The target is an FHA domain-containing protein from Gammaproteobacteria.

Target sequence: MPSKTSFKTYSVGRGSDVDIQISGQSVSRHHLELTATNDGRYYLIDANSSSGTQIQRGGNWESINQGFVTANDTLLLGKESIQIQQLLSKMKH

Starting nanobody, numbered sequentially along the chain: QVQLVESGGGLVQAGGSLRLSCAASGFTSPISIMAWYRQAPGKEREWVAAINVPLGLTKYADSVKGRFTISRDNAKNTVYLQMNSLKPEDTAVYYCYVRARGEYWGQGTQVTVSA

Predicted starting complex, target first:
């Protein structure tokens, strides 16, 4: 019942209770959330993670607190680098 | 400490209106979703309405669409549920729900709609 609000929102982190689990001690247990939007994008919110979230833009890492992202974007969660489409492939069912 | 306080429930005749409020306080992480759920006696808790906070998008269960409106006061972290054209079938305990680095539930407020 907790995540069934008709919004496609996915928690991401190291914890066992998130929707998308990522290994790494630098990743917070609840690190960020992604909400799928109808236009094929995702809205990212950093969940006040300990190490922050960065996104690759123009060959550089930029901090992101929240904003629109796409499946082709690459994130850095602490020391863990991953493309968003690969992140989404790890979703628990 | 996180606190969710619902108010506005009560007894109302069919066709009437009620406005529920849920004041959220103590959150240190961004709130992503605020929502209302309800649970009638002998039934499972069901989703009623939700708002995606950063995007301002709202969604409703089919059973309440057109009769209920969810809204939010950004300055106060308060979510409302305006319930119009109430039916006896809307009788339930209504729960505030917040998603923010976890999931949080209010204690519930009773809504009773008499024929």
């Amino acid at each position: 019942m907790p995540s069934k609000t008709s919004f496609k929102t996915y928690s991401v982190g190291r914890g066992s209770d998130v929707d998308i689990q990522i290994s790494g001690q630098s990743v917070s247990r609840h690190h960020l959330e992604l909400t799928a939007t109808n236009d094929g994008r995702y809205y990212l919110i950093d969940a006040n993670s300990s190490s922050g979230t960065q996104i690759q833009r123009g060959g550089n890492w930029e901090s992101i607190n929240q904003g629109f992202v796409t499946a082709n974007d690459t994130l850095l969660l602490g020391k863990e680098s991953i493309q968003i489409q690969q992140l989404l492939s790890k979703m628990k069912h | 400490q996180v606190q969710l306080v619902e108010s506005g429930g009560g007894l109302v005749q069919a066709g009437g209106s009620l406005r529920l409020s849920c004041a959220a306080s103590g959150f240190t992480s961004p709130i992503s979703i605020m929502a209302w759920y309800r649970q009638a006696p002998g039934k499972e808790r069901e989703w009623v309405a939700a708002i995606n906070v950063p995007l301002g998008l709202t969604k409703y269960a089919d059973s309440v669409k057109g009769r209920f409106t969810i809204s939010r006061d950004n300055a106060k972290n308060t979510v409302y549920l305006q319930m119009n054209s109430l039916k006896p079938e809307d009788t339930a305990v209504y729960y505030c729900y917040v998603r923010a680095r976890g999931e949080y539930w209010g204690q519930g407020t009773q809504v009773t709609v008499s024929a």

All structures and binding effects described here were computed, and none was measured.

The first variant, S32K/A50L/N52Y, was predicted to impair binding severely. In the starting nanobody, Ser32 of CDR1 hydrogen-bonded to the target's Glu33, while Ala50 and Asn52 of CDR2 lay against the target's Phe7. The variant could not be placed reliably on the target. All three replacements were larger, so crowding was a plausible cause, though no single change could be blamed.

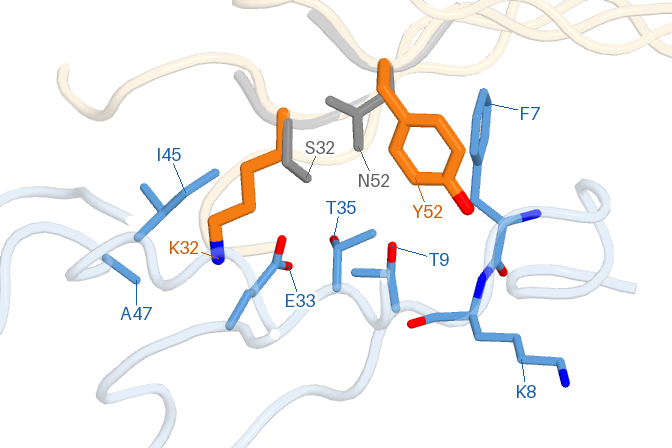
N52Y and S32K overlaid on the parent's pose near target Phe7 and Glu33, with old side chains gray, new ones orange and target residues blue. These views use one predicted model apiece and draw its polar contacts as dashes; the discussion ignores those that don't recur across predictions.

N52F/R101G/E103K was predicted to boost binding greatly, and it became the parent sequence. Where Asn52 had reached only target Phe7, Phe52 also met Thr35, Tyr43 and Ile45, a largely nonpolar strand surface well suited to an aromatic ring. In CDR3, Arg101 had rested against target His30 and hydrogen-bonded to the Asn48 backbone, whereas Gly101 bonded to His30 through its own backbone. Glu103 had only grazed the target, and Lys103 made no lasting contact. The ring was an attractive explanation, but the three changes shared the credit.

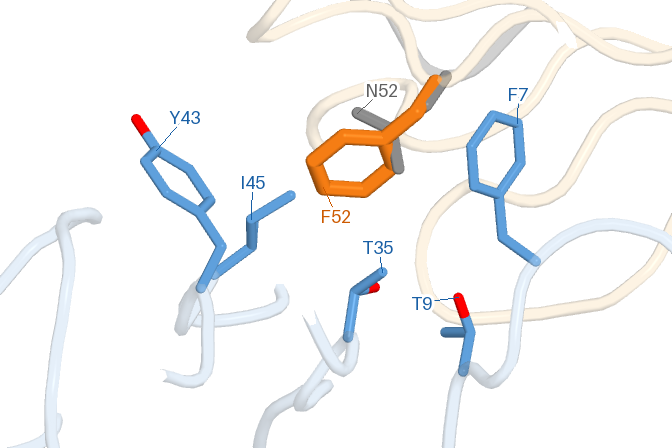
N52F beside target Phe7, Thr35, Tyr43 and Ile45.

The calculation disfavored T28D/F52W/L57F. Asp28 in CDR1 kept the backbone hydrogen bond that Thr28 had made to target Asn48. Trp52 gained a hydrogen bond to target Thr35 and reached Thr37 but lost Ile45, and Phe57 in CDR2 added Thr37 to the Phe7 contact of Leu57. Nearby, the binder's Pro54 lost target Ile45 and its Leu55 lost Tyr43, suggesting that the bulkier rings had displaced the rest of CDR2.

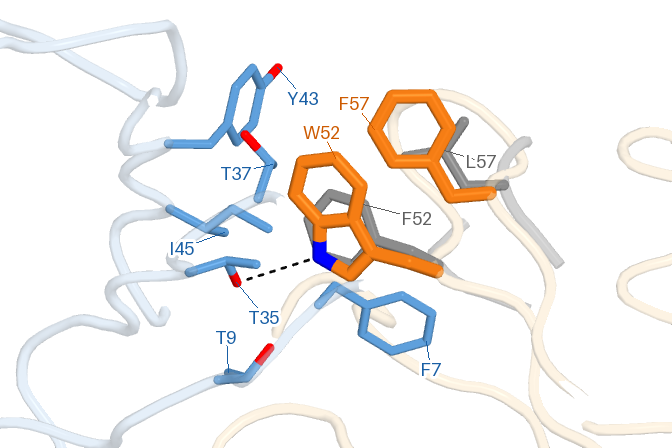
F52W and L57F among target Phe7, Thr35, Thr37, Tyr43 and Ile45.

I33F, a single change in CDR1, was predicted to bind worse. In the parent sequence Ile33 touched target Thr9, and Phe33 extended this to Phe7 and Thr35. The added contacts did not account for the decline, although the ring may have been too large to sit comfortably against these strands.

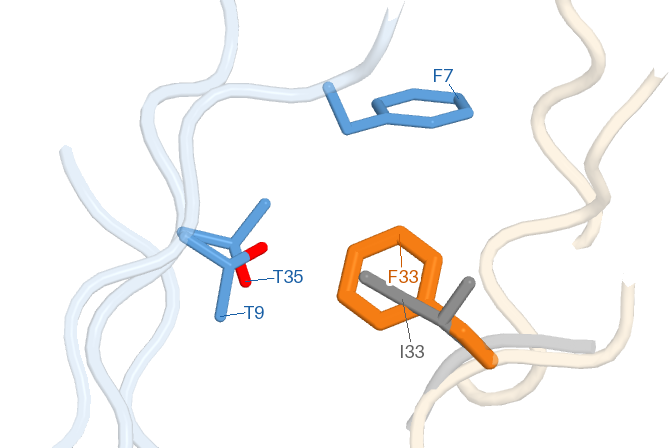
I33F near target Phe7, Thr9 and Thr35.

P54G was predicted to be very harmful. The binder's Pro54 had nestled against target Tyr43 and Ile45, and with glycine there the complex had no dependable arrangement. Proline supplies a compact nonpolar ring and restrains the backbone. Glycine does neither, so the change probably cost both a contact surface and some of the shape of CDR2.

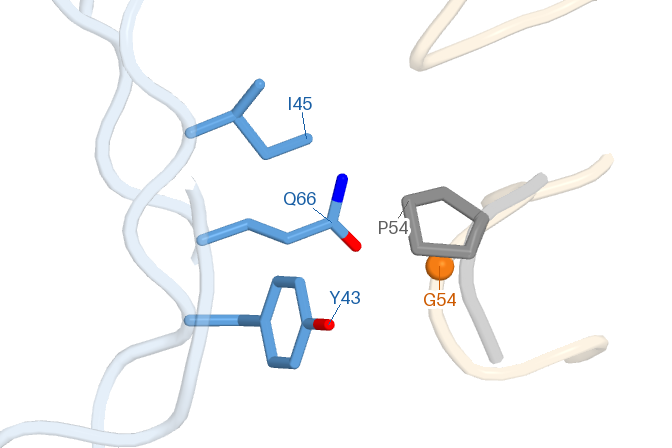
P54G superimposed on the parent's pose beside target Tyr43, Ile45 and Gln66.

Binding was predicted to diminish sharply with S32R/F52W/L55M. The changes replaced the serine bonded to target Glu33, the phenylalanine spanning the nonpolar patch, and the leucine lying against target Tyr43 and Phe68. No trustworthy binding geometry emerged. Arginine can pair with glutamate in principle, but its length may have been hard to accommodate where a serine already reached.

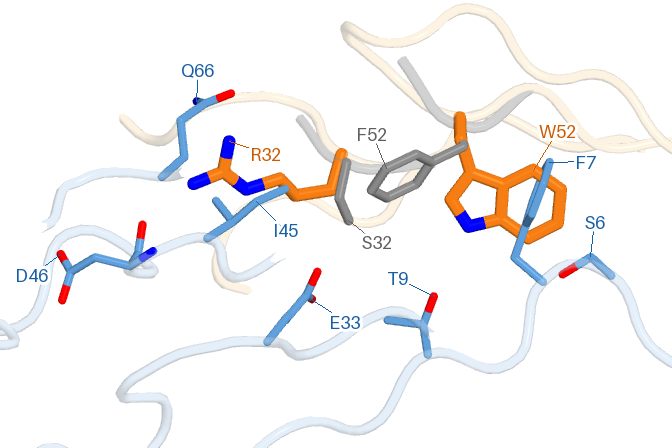
F52W and S32R overlaid on the parent's pose near target Phe7, Glu33 and Ile45.

T28Y/P30N/F52H was predicted to leave binding about the same, and the parent sequence was kept. Tyr28 only brushed target Asn48, losing the backbone hydrogen bond. In CDR1, Pro30 had contacted target Ile45 and Ala47, while Asn30 kept Ile45 and hydrogen-bonded to Asn65 and the Asp46 backbone. His52 retained target Phe7, Thr35 and Tyr43, trading Ile45 for a hydrogen bond to Thr35. New polar contacts may have offset the losses, with histidine preserving a flat ring at position 52.

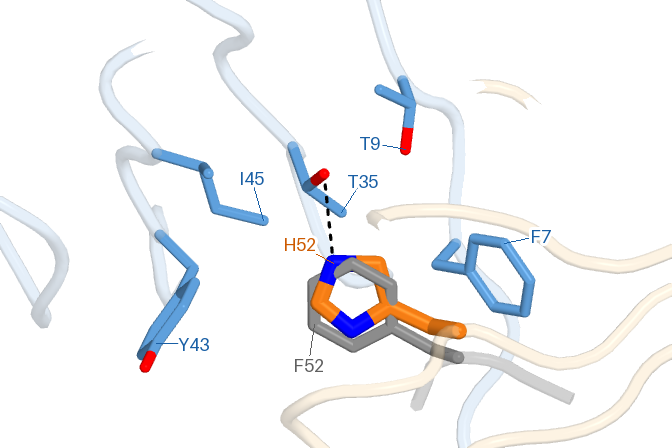
F52H beside target Phe7, Thr35, Tyr43 and Ile45.

S29A/P54V/L55I was strongly disfavored by the calculation, which found no reliable placement for it. Ser29 in CDR1 had hydrogen-bonded to the backbone of target Ala47, using a hydroxyl that alanine lacks. Valine and isoleucine kept positions 54 and 55 nonpolar, but both branch close to the backbone and may have fitted poorly against target Tyr43, Ile45 and Phe68.

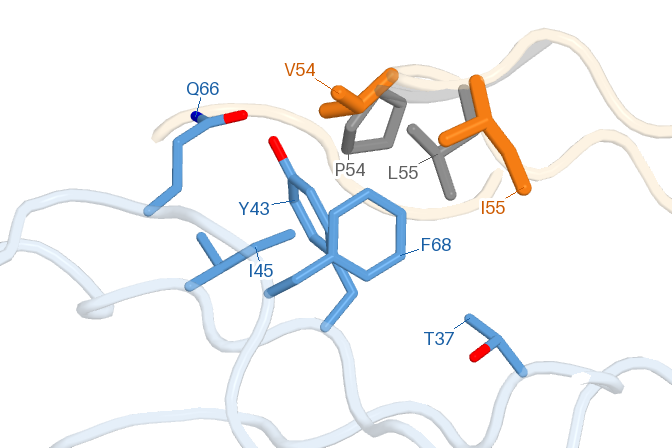
L55I and P54V superimposed on the parent's pose near target Tyr43, Ile45 and Phe68.

R99H was predicted to be harmless but offered no clear gain, so it was not carried forward. Arg99 in CDR3 had lain against target Thr9 and Glu33 and formed salt bridges with Asp19 and Glu33. His99 kept Thr9 and hydrogen-bonded to Glu33. The binder's Lys59 also gained a hydrogen bond to the target's Thr5 backbone, and the Gly101 backbone gained one to Glu33. The salt bridges thus appeared dispensable when other polar contacts took their place.

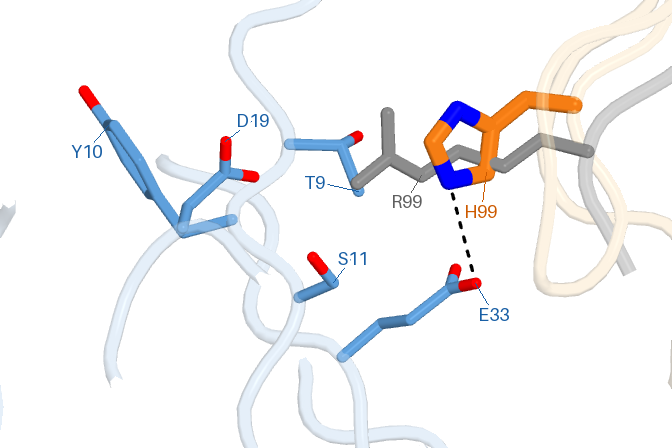
R99H near target Thr9, Asp19 and Glu33.

S32T/A50L/G102S was predicted to bind much worse. Thr32 preserved the hydrogen bond to target Glu33 and added a contact with Ile45, and Leu50 met target Phe7 as Ala50 had. In CDR3, Ser102 remained at the fringe of the interface, like the glycine before it. The binder's Gly101 gained a backbone hydrogen bond to Glu33, but its Phe52 lost Ile45. Extra bulk at position 32 or 50 may have shifted that ring, although these modest differences hardly explained so large an effect.

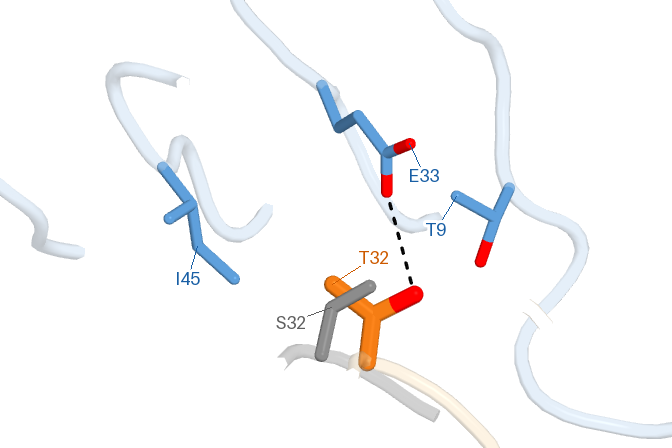
S32T beside target Thr9, Glu33 and Ile45.

A large loss of binding was predicted for P54I/L55Y/T58S. The binder's Thr58, in CDR2, had made only glancing contact with target Phe7, whereas Pro54 and Leu55 together covered Tyr43, Ile45 and Phe68. The variant's position on the target was too uncertain to assign new contacts. Disruption of the proline and leucine pair seemed a likelier cause than the peripheral serine.

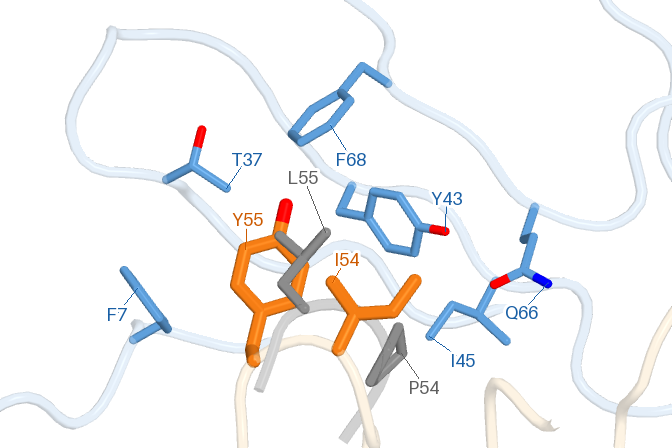
L55Y and P54I near target Tyr43, Ile45 and Phe68.

K103G made no appreciable difference to predicted binding, and the parent sequence kept its lysine. Neither residue held a persistent contact with the target. Since the whole side chain could be removed, a positive charge at this CDR3 position seemed to contribute little.

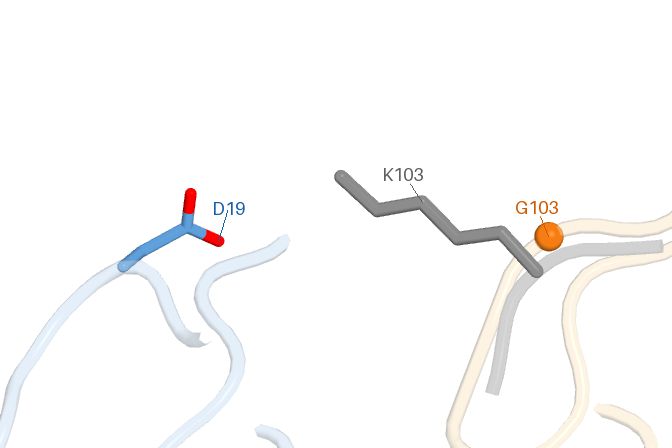
K103G shown with target Asp19.

F52G, in turn, was predicted to diminish binding drastically. Removing the ring that had spanned target Phe7, Thr35, Tyr43 and Ile45 left no credible docked arrangement. Because this change was made alone, it showed how heavily the modelled interface depended on position 52. Glycine probably left the nonpolar patch uncovered and may also have loosened the loop.

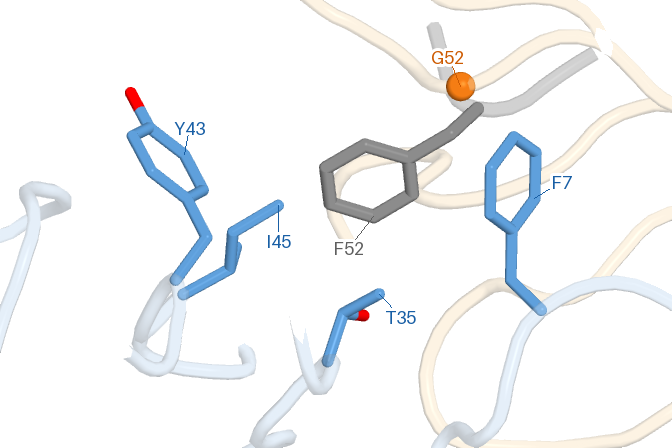
F52G beside target Phe7, Thr35, Tyr43 and Ile45.

The calculation heavily disfavored P54F. Phe54 kept the proline's contact with target Ile45 but lost Tyr43. The disturbance spread along CDR2, as Phe52 lost target Tyr43 and Ile45 and Leu57 lost Phe7. New contacts from the binder's Ser29, Arg99 and Gly101 did not compensate. With both glycine and phenylalanine faring badly, position 54 appeared to need proline's particular shape and rigidity.

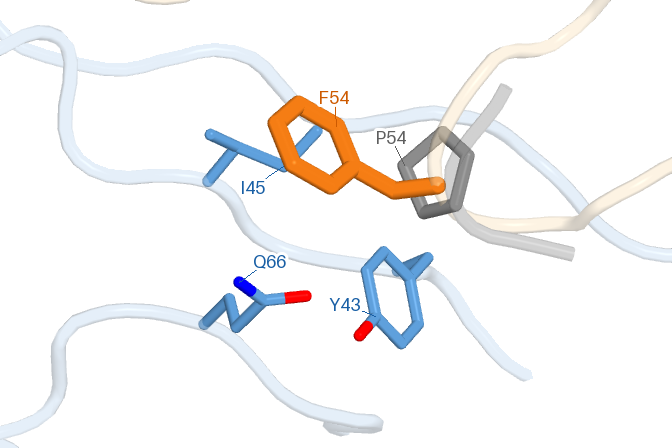
P54F near target Tyr43, Ile45 and Gln66.

I51Y/L55E/L57F, all in CDR2, was predicted to impair binding greatly. The binder's Ile51 had scarcely reached target Phe7, Leu57 had rested against it, and Leu55 had contacted Tyr43 and Phe68. The variant adopted no well-defined position. Putting a charged glutamate against two aromatic residues was probably costly, though the two new rings could also have distorted the loop.

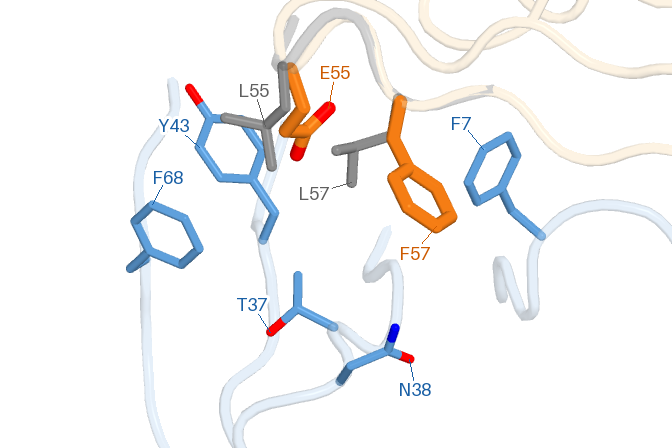
L57F and L55E overlaid on the parent's pose near target Phe7, Tyr43 and Phe68.

L55Y/R99M/G101L was predicted to be markedly harmful. Tyr55 retained the leucine's contacts with target Tyr43 and Phe68. Met99 kept target Thr9 but gave up both salt bridges and, unlike histidine, offered no hydrogen bond in return. Leu101 lay against target His30, Glu33 and Ala47, and its backbone hydrogen bond moved from His30 to Glu33. The binder's Phe52 again lost Ile45. Placing two nonpolar side chains in this polar region may have left the target's acidic groups poorly satisfied.

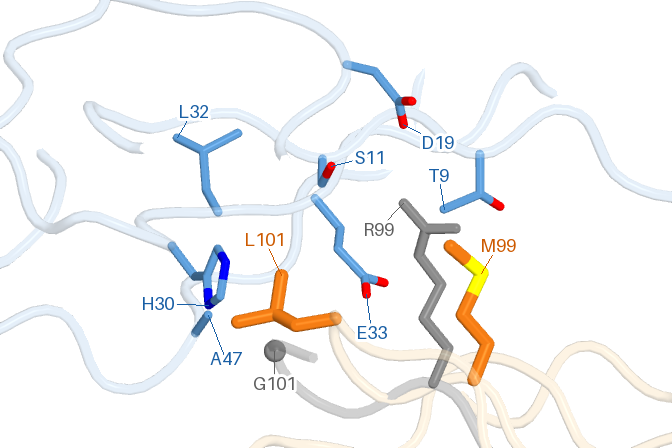
G101L and R99M among target Thr9, Asp19, His30, Glu33 and Ala47.

F52N/G101R/K103G, which restored the starting residues at positions 52 and 101, was predicted to bind far worse. Asn52 touched only target Phe7, giving up Thr35, Tyr43 and Ile45. Arg101 kept the backbone hydrogen bond to target His30, lay against His30 and Ala47, and bonded to the backbones of Ala47 and Asn48. Since K103G alone had been neutral, the other two changes were implicated, and the shrunken nonpolar contact at position 52 was the more evident explanation.

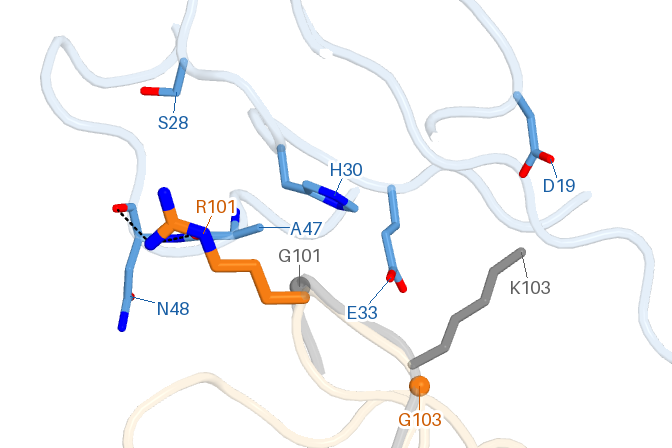
G101R and K103G near target Asp19, His30, Ala47 and Asn48.

I33V was predicted to improve binding, and it became the parent sequence. Ile33 had touched target Thr9, while the smaller Val33 met both Thr9 and Phe7. The binder's Arg99 lost its close packing with target Glu33 but kept the salt bridge. Phenylalanine at position 33 had also reached Phe7 yet was disfavored, so the benefit more likely came from a compact fit than from that contact alone.

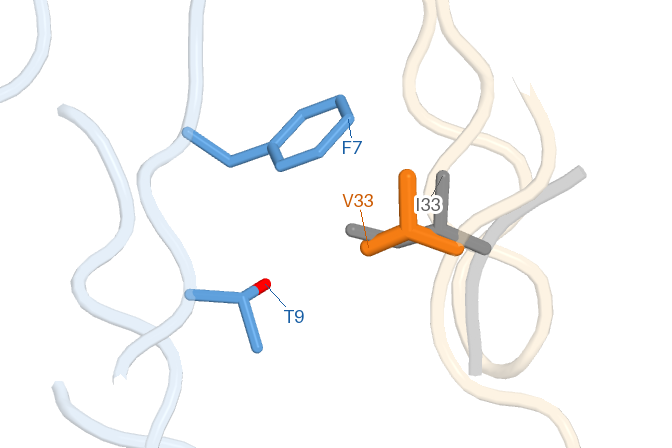
I33V beside target Phe7 and Thr9.

The best design overall carried I33V/N52F/R101G/E103K. It was predicted to bind much better than the starting nanobody, with moderate confidence in the modelled interface.

Final sequence: QVQLVESGGGLVQAGGSLRLSCAASGFTSPISVMAWYRQAPGKEREWVAAIFVPLGLTKYADSVKGRFTISRDNAKNTVYLQMNSLKPEDTAVYYCYVRAGGKYWGQGTQVTVSA

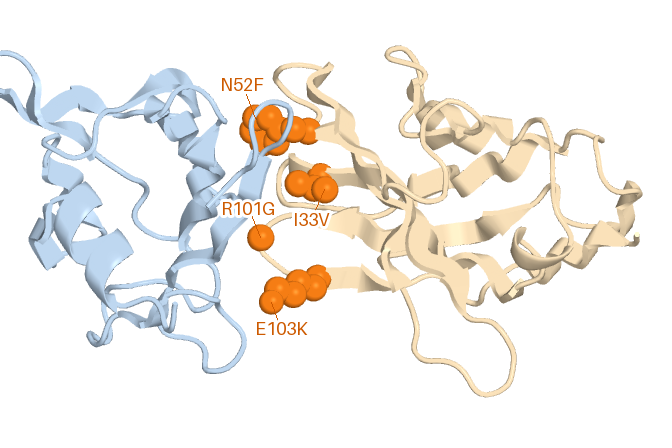
The final complex, with the target pale blue, the binder pale orange and the side chains that differ from the start as orange spheres.

Taken together, the predictions favored close, largely nonpolar coverage of the target's strands at Phe7, Thr35, Tyr43, Ile45 and Phe68. On the binder, this meant a medium-sized ring at position 52, preferably phenylalanine, with proline at 54 and a small branched valine at 33. Leucines at 55 and 57 completed the surface, although neither was changed alone.

Beside that patch, the predictions favored polar partners: a small Ser32 for target Glu33, and arginine or histidine at binder position 99 for the same acidic region. Binder residues 28 to 30 met the target around Ala47 and Asn48. Glycine served at 101, and position 103 needed no side chain. The clearest things to avoid were removing the ring at 52, replacing Pro54 and enlarging position 33. Combined changes also argued, less firmly, against extra bulk at 32, 50 and 52, a charge at 55, and nonpolar side chains at 99 and 101.